Substitutions in a minibinder against a sigma-70 family sigma factor

The target was a sigma-70 family RNA polymerase sigma factor from Actinomycetes.

Target sequence: MESPDELTRLALAARDGRDPWAVEDFVRAVQGDVWRLCAHLGDADRADDLAQDCFVRVLRSLRSFRGDAPVRPWLFTIVRRVVADDIRARQRRRREPVAPAAAV

Starting binder sequence: NSGRVLTKKEKQDLISLIAYAIVSGKPEEDEEIEAYLNKVLERYSASQALEALELLYEKGLITEEEYKRHRKILEKLKKERKRRGLEQ

A model of the two together, with the target as the first chain:
């Protein structure tokens, strides 16, 4: 196989990014793993929507990715955060009444 | 390219490409955003790109300000491509 950092190379190419095909290559390289993690941490019924949210969030953060370490841990930190935020948001909706003011 | 029906995978790819233009494009980068989008439009139509933009907004994945800015850019590109016979 090529370098263990091939995914990191794709991320850097997308980050430096005046080439949509580099962005496409990066997303395609990670989409299966992102989807599977979303399904595992959340649930399979929501995995497509969660994965899309993850990609938007990853792409927002990509320009700040430093490239001095492998991209996969950085990527999965974002995925875990997106899923956690979704779980919290769903819990609020499930228990949230109409009342605007939380007394106490 | 223009007007063809996209597969599910192609739609997902386009959504990601449009999302990157929006979320990575910080202020005063409109020229770079246009260049990027012109490359995207070599493979996809401006109408398809606008549909991807609408979906991102409907799903709450971009802000209203991001939506308005990029809609304006894509509509500009769509008009330019119509004049050149590259868009319907």
């Amino acid at each position: 196989m090529e370098s263990p950092d091939e995914l990191t190379r794709l991320a850097l190419a997308a980050r430096d990014g005046r080439d949509p095909w580099a962005v496409e290559d990066f997303v395609r390289a990670v989409q299966g793993d992102v989807w599977r993690l979303c399904a595992h941490l959340g649930d399979a019924d929501r995995a497509d929507d969660l994965a899309q949210d993850c990609f938007v969030r990853v792409l927002r953060s990509l320009r700040s990715f430093r490239g001095d370490a492998p991209v996969r841990p950085w990527l999965f930190t974002i995925v875990r955060r997106v899923v956690a935020d979704d779980i919290r948001a769903r819990q609020r909706r499930r228990r949230e009444p109409v009342a605007p003011a939380a007394a106490v | 390219n223009s007007g063809r029906v996209l597969t599910k995978k192609e739609k997902q790819d386009l959504i990601s490409l449009i999302a990157y233009a929006i979320v990575s494009g910080k202020p005063e980068e409109d020229e770079e955003i246009e260049a990027y989008l012109n490359k995207v439009l070599e493979r996809y139509s401006a109408s398809q790109a606008l549909e991807a933009l609408e979906l991102l907004y409907e799903k709450g994945l971009i802000t209203e300000e991001e939506y308005k800015r990029h809609r304006k850019i894509l509509e500009k590109l769509k008009k330019e491509r119509k004049r050149r016979g590259l868009e319907q």

All structures and binding changes here were computed predictions, and none was measured.

The first mutant combined K39R and R43Y in the binder's second helix. K39 had touched target P20 and hydrogen-bonded to the target R18 backbone, while R43 lay against target W21 and formed a salt bridge with target E24. The predicted outcome was a large loss of affinity. R39 exchanged its hydrogen bond for a salt bridge with target D19, and Y43 kept only W21. Binder E32 also lost target R18, so one new ion pair probably could not repay two broken ones.

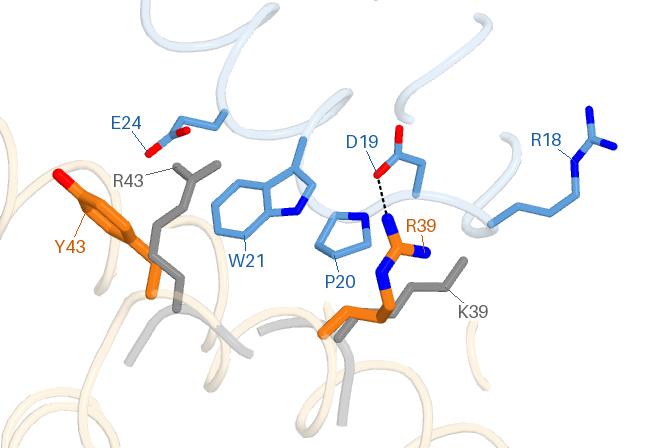
K39R and R43Y near target R18, D19, P20, W21 and E24, with old side chains gray, new ones orange and target residues blue. Here and below, any dashes link polar atoms that lie close in one sampled model; the text counts only contacts that most of the models share.

The next mutant carried V23L, S24T, E29S and E51K. V23 had rested on target L59 and R60, S24 and E29 had bonded to target R63, and E51 had no stable partner. With these introduced, what we saw was much looser predicted binding than for the starting design, still the incumbent. L23 shifted from target L59 to V56, T24 kept its backbone hydrogen bond, and S29 and K51 held nothing. The altered packing or the lost E29 salt bridge could have been responsible.

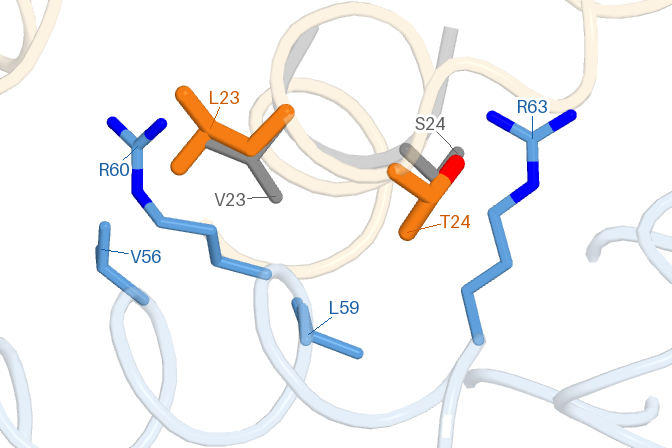
V23L and S24T beside target V56, L59, R60 and R63.

L17M and Y36I changed two neighbors of target P20. L17 had also touched target V23 and E24, and Y36 had covered target R18 and D19. Against the target, this mutant was predicted to perform far worse than the incumbent. M17 traded V23 and E24 for target W21, while I36 reached only P20. Isoleucine probably lacked the breadth of a ring for covering that stretch.

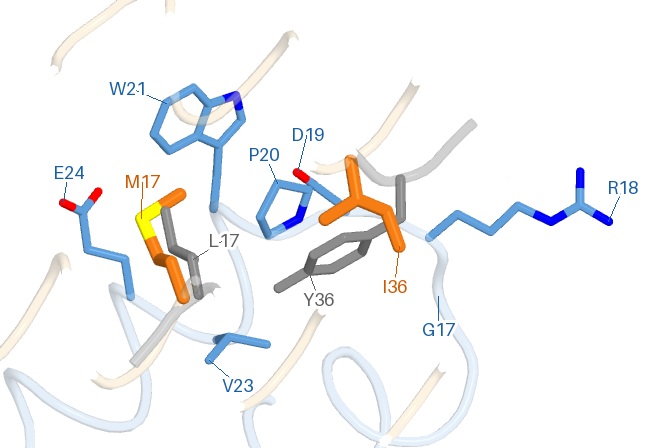
L17M and Y36I around target R18, D19, P20, W21, V23 and E24.

D13E and R43E came next. D13 had paired with target R28 while sitting near the like-charged E24, and R43 had paired with that same E24. The substitutions were predicted to render the binder less potent at binding. E13 kept R28 and added a hydrogen bond to target Q31, but both new glutamates now lay near E24. Turning an attraction into a repulsion likely outweighed the gain.

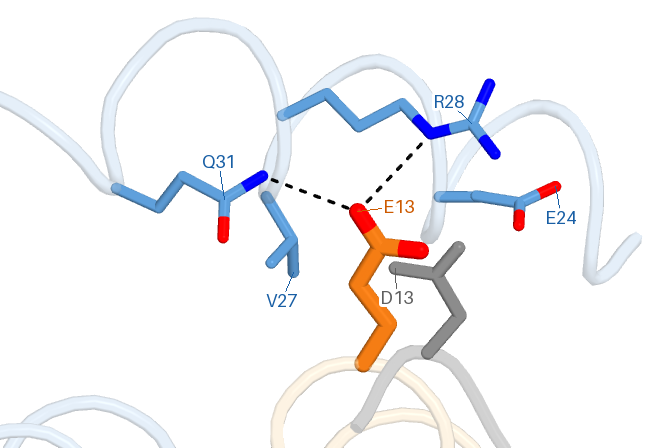
D13E near target E24, V27, R28 and Q31.

Another mutant combined D13I, L17I, L41A and L61N. D13 had sat between target E24 and R28, L17 on target P20, V23 and E24, and L61 on target D53 and V56, while L41 had no lasting contact. The predicted outcome was a gain of affinity, and all four were carried forward. I13 lay against E24 and R28, I17 kept leucine's partners, and N61 kept V56. Binder K9 and Q12 also gained target Q31. Removing an acid beside E24 plausibly helped, although no substitution was isolated.

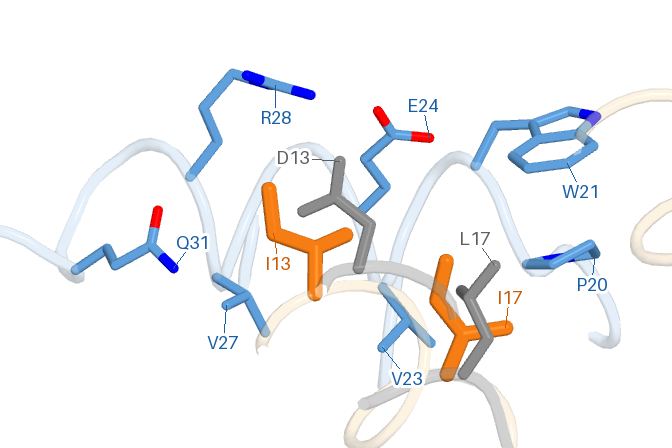
L17I and D13I facing target P20, V23, E24, R28 and Q31.

R43A and N61K followed. R43 had held target W21 and E24, and N61 had touched target V56, with a backbone hydrogen bond to target R60. On introducing them, we saw much looser modelled binding than for the new incumbent. K61 exchanged V56 for a salt bridge with target D53, and A43 retained only W21. Suspicion again fell on the missing E24 salt bridge, though lost V56 packing may have contributed.

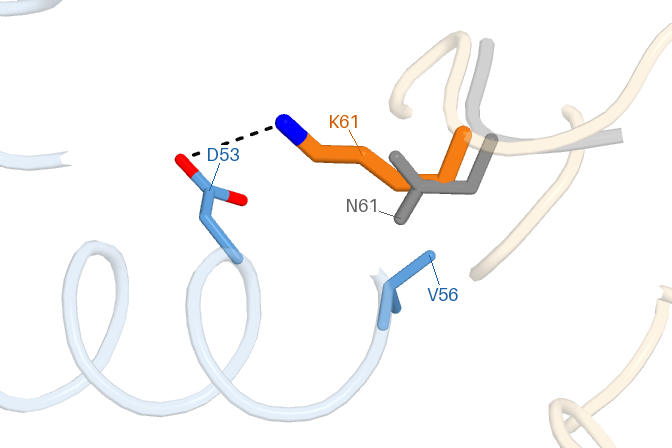
N61K beside target D53 and V56.

Y36F was paired with K72R. Y36 had spanned target R18, D19 and P20, whereas K72 had no regular partner. This mutant was predicted to perform better against the target, and it became the incumbent. F36 kept R18 and P20, R72 stayed unengaged, and binder E28 replaced E29 as a partner of target R18. The ring apparently sufficed without its hydroxyl, but the contacts did not clearly explain the gain.

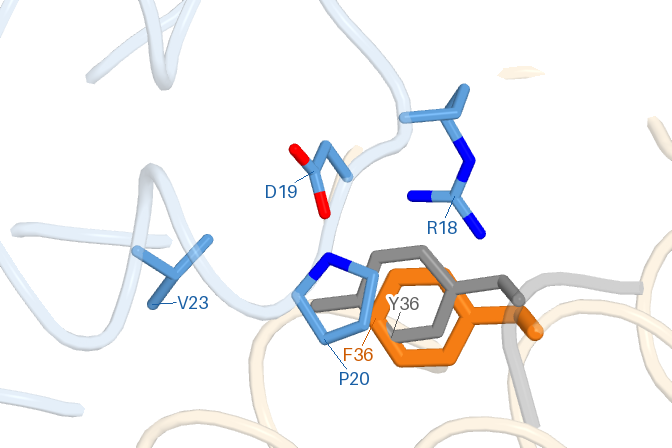
Y36F against target R18, D19, P20 and V23.

Q12N and V40A each shortened a side chain. Q12 had hydrogen-bonded to target Q31 and leaned on target F55, and V40 had touched target P20. The pair was expected to make the binder far less potent at binding. N12 gave up both partners for a hydrogen bond to target Q52, binder K9 lost its bond to Q31, and A40 still met P20. The shorter residues probably covered the surface less fully.

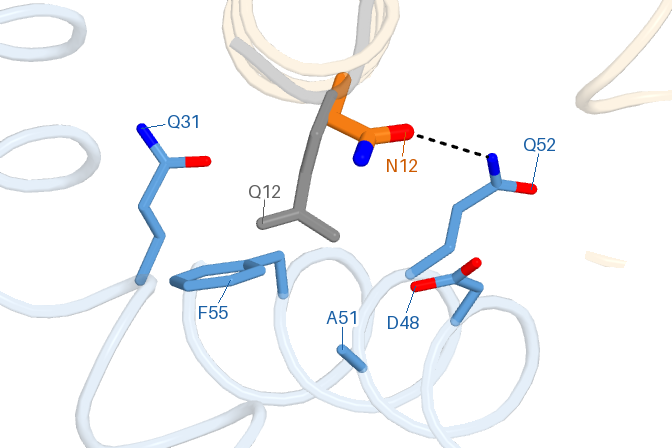
Q12N among target Q31, Q52 and F55.

I13H and I17W placed rings in the first helix. I13 had touched target E24, V27, R28 and Q31, and I17 had touched target P20, W21, V23 and E24. The computed outcome was a large loss of affinity. H13 retained only E24, W17 only W21 and E24, and binder K9 and Q12 lost their hold on target Q31. The rings may have been too bulky for the helix to sit closely.

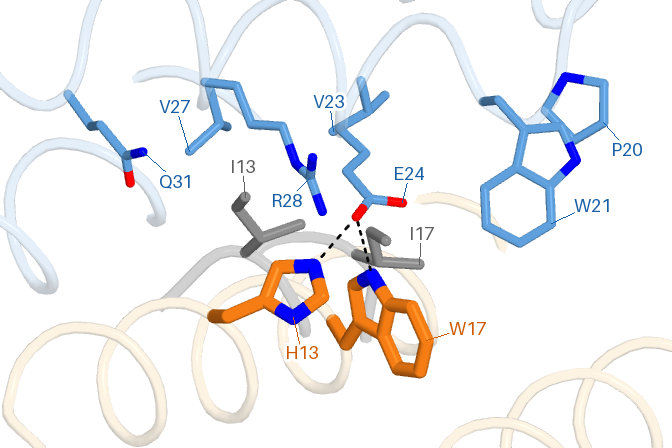
I13H and I17W near target P20, W21, V23, E24, R28 and Q31.

I15T and P27I came next. I15 had rested on target Q52, while P27, in a loop, had no persistent contact. Introducing them gave tighter predicted binding, and both were kept. T15 still met Q52, I27 lay along target R18, and binder K26 gained a backbone hydrogen bond to R18, although binder E28 lost it. Replacing proline may have let the loop settle, and threonine may have suited its polar neighbor.

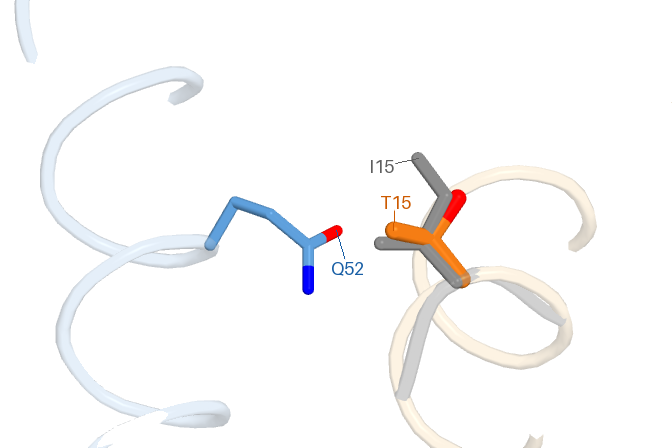
I15T beside target Q52.

The next mutant carried Q12I, V23S, V40G and R43L. Q12 had held target Q31 and F55, V23 target L59 and R60, V40 target P20, and R43 target W21 and E24. It was predicted to perform far worse than the incumbent. I12 kept its packing without the hydrogen bond, S23 lost L59, G40 scarcely reached P20, and L43 could not pair its side chain with the charge of E24. Several losses probably added up.

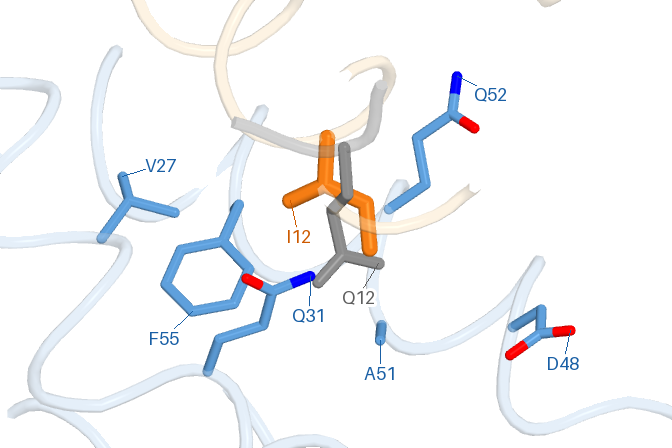
Q12I near target Q31, Q52 and F55.

S16V and I17F altered adjacent residues. S16 had touched target V27 and hydrogen-bonded to target Q52, and I17 had sat on target P20, V23 and E24. The changes were modelled to leave the binder far less potent at binding. V16 gained target V23 and F55 but lost the hydrogen bond, and F17 exchanged P20 for target W21. Contacts with target Q31 fell away too, suggesting that extra bulk had again displaced the helix.

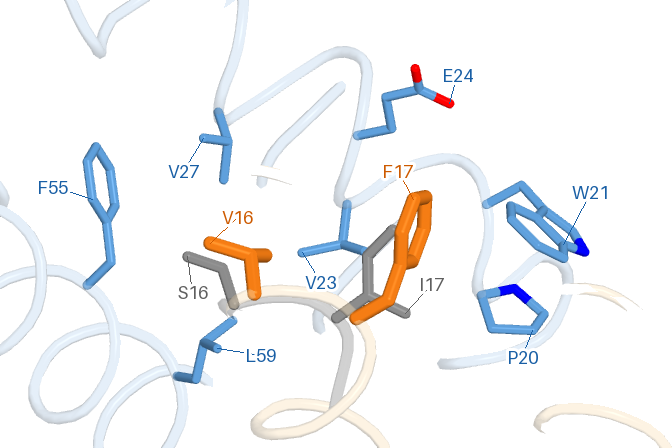
S16V and I17F facing target P20, W21, V23, E24, V27 and F55.

S16L and A19L enlarged two small residues. S16 had met target V27 and Q52, while A19 had only grazed target V56 and L59. The predicted outcome was a loss of affinity. L16 touched target V27, F55 and L59, and L19 rested on V56 and L59. However, the Q52 hydrogen bond went, and binder K9 and Q12 lost their bonds to target Q31. Filling this hydrophobic patch seemed to cost contacts further along the helix.

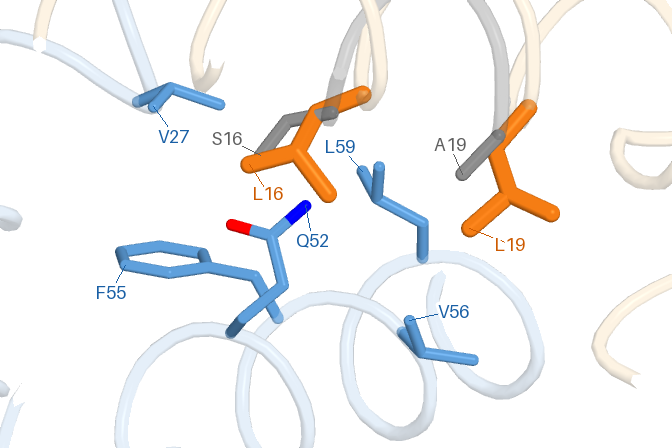
S16L and A19L against target V27, Q52, F55, V56 and L59.

I13L and K59R were conservative substitutions. I13 had touched target E24, R28 and Q31, and K59 had formed salt bridges with target D49 and D53. With both introduced, predicted binding held about steady, and the incumbent stayed. L13 kept its partners and added target V27, while R59 kept both bridges. Preserving aliphatic character at one site and positive charge at the other was apparently enough.

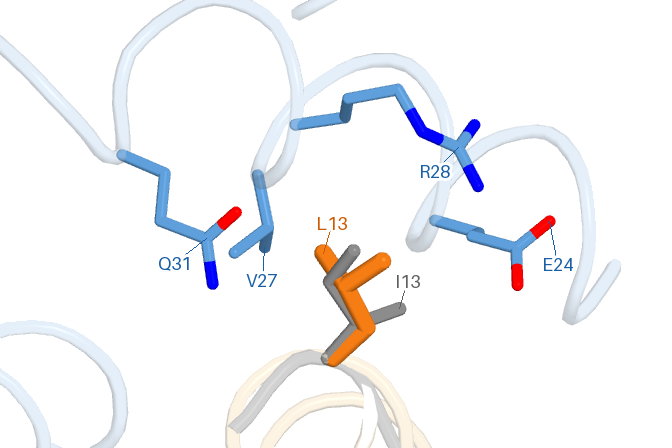
I13L among target E24, V27, R28 and Q31.

I27T was combined with R43N. I27 had lain along target R18, and R43 had engaged target W21 and E24. Against the target, the mutant was predicted to perform worse than the incumbent. T27 made no stable contact, although binder E28 regained R18, and N43 kept only W21. Every replacement of R43 had now broken the E24 salt bridge and accompanied a predicted loss, which suggested a role for that charge, though it was never changed alone.

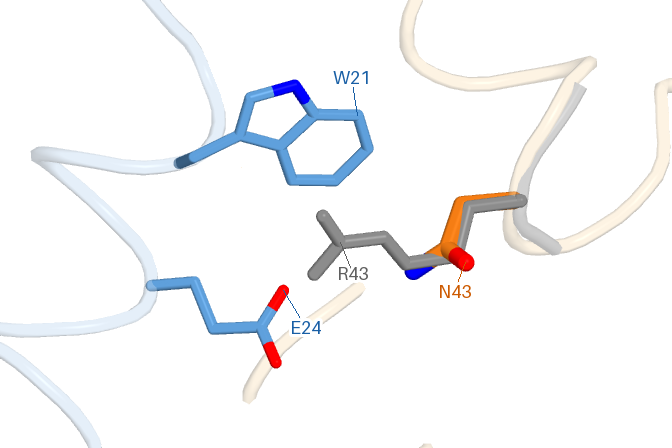
R43N beside target W21 and E24.

Q12L and F36Y followed. Q12 had held target Q31 and F55, and F36 had covered target R18, D19 and P20. The pair was predicted to leave the binder about equally potent at binding, and neither was kept. Y36 made the same contacts as phenylalanine, while L12 left Q31 and lay against target A51, Q52 and F55. Hydrophobic packing may have offset the lost hydrogen bonds, so glutamine did not appear indispensable.

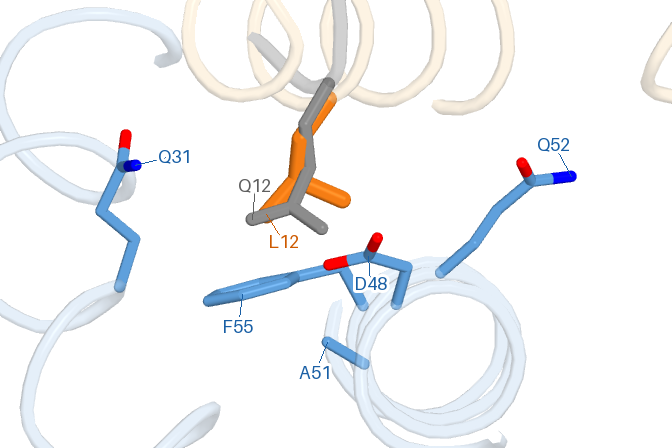
Q12L near target Q31, A51, Q52 and F55.

Another mutant carried S16V, K39R, V40L and N61Y. S16 had met target V27 and Q52, K39 and V40 had touched target P20, and N61 had held target V56 and R60. The computed outcome was a large loss of affinity. V16 lost the Q52 hydrogen bond, R39 gained target D19, L40 moved from P20 to target W21, and Y61 traded R60 for target D53. Contacts with target Q31 again thinned, so the larger residues may have disturbed the fit.

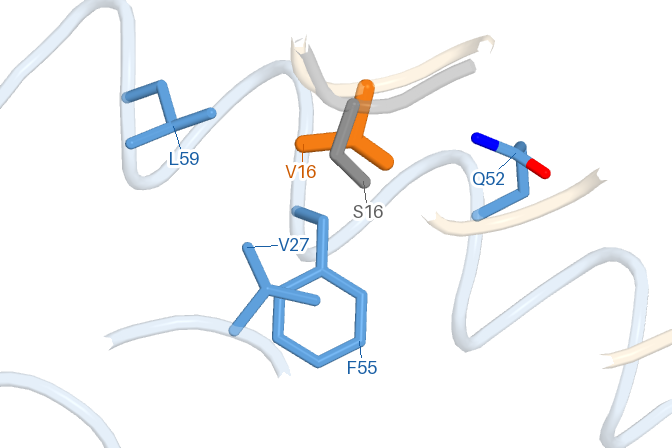
S16V among target V27, Q52, F55 and L59.

F36N and K59Y affected separate patches. F36 had covered target R18, D19 and P20, and K59 had paired with target D49 and D53. Introducing them gave far looser predicted binding. The mutant could not be placed reliably on the target, so its contacts were unknown. Removing both a broad ring and a charge facing two acids was a plausible cause.

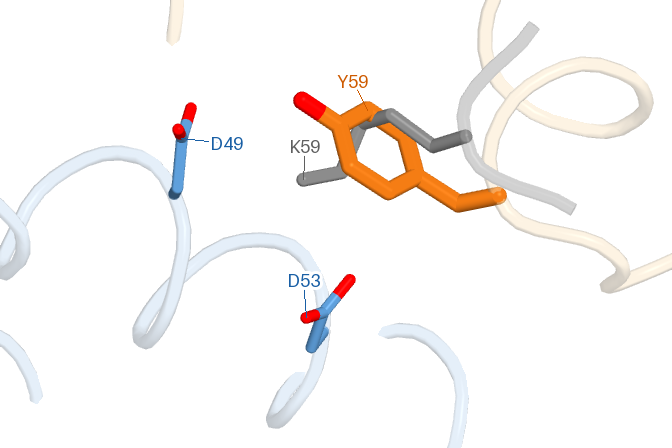
K59Y near target D49 and D53, with the mutant laid onto the incumbent's pose.

G25Y, K26Q, F36K and Y44Q were made together. G25 had brushed target R63, K26 had hydrogen-bonded to target R15 and R18, F36 had covered target R18 through P20, and Y44 had touched target W21 and hydrogen-bonded to E24. This mutant was predicted to perform far worse than the incumbent. Its placement was also too uncertain to read contacts from. Lysine beside target R18, the loss of two rings or a disturbed loop could each have contributed.

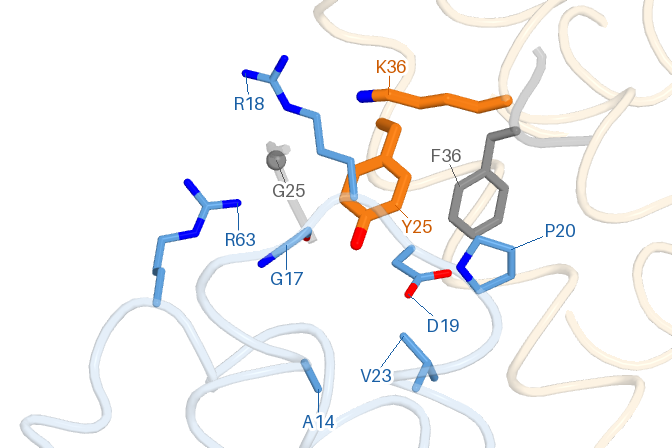
G25Y and F36K near target R18, D19, P20 and R63, with the mutant laid onto the incumbent's pose.

The best design overall was therefore the incumbent formed by I15T and P27I, which also carried D13I, L17I, Y36F, L41A, L61N and K72R. It was predicted to bind far better than the starting design, with a confidently modelled interface.

Final binder sequence: NSGRVLTKKEKQILTSIIAYAIVSGKIEEDEEIEAFLNKVAERYSASQALEALELLYEKGNITEEEYKRHRRILEKLKKERKRRGLEQ

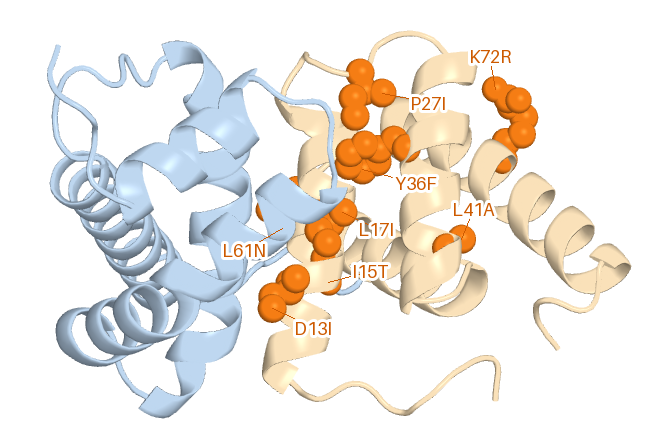
The whole final complex, with the target pale blue, the binder pale orange and side chains that differ from the start as orange spheres.

Because substitutions always came in groups, the preferences at single positions remained inferences. Along the binder's first helix, the predictions favored isoleucine or leucine at 13, against target E24 and R28, and isoleucine at 17, against target P20, V23 and E24. They favored a small serine at 16 and glutamine or leucine at 12, beside target F55. Binder Y20, never varied, and V23 covered target L59, while N61 met target V56 and R60.

Around target R18 through P20, the predictions favored phenylalanine or tyrosine at binder position 36, valine at 40 and isoleucine at 27. Two positive charges completed the picture: arginine at 43 for target E24, and lysine or arginine at 59 for target D49 and D53. The predictions argued against acids near target E24, rings at binder positions 13 and 17, extra bulk at 16, and giving up either the ring at 36 or the charge at 43.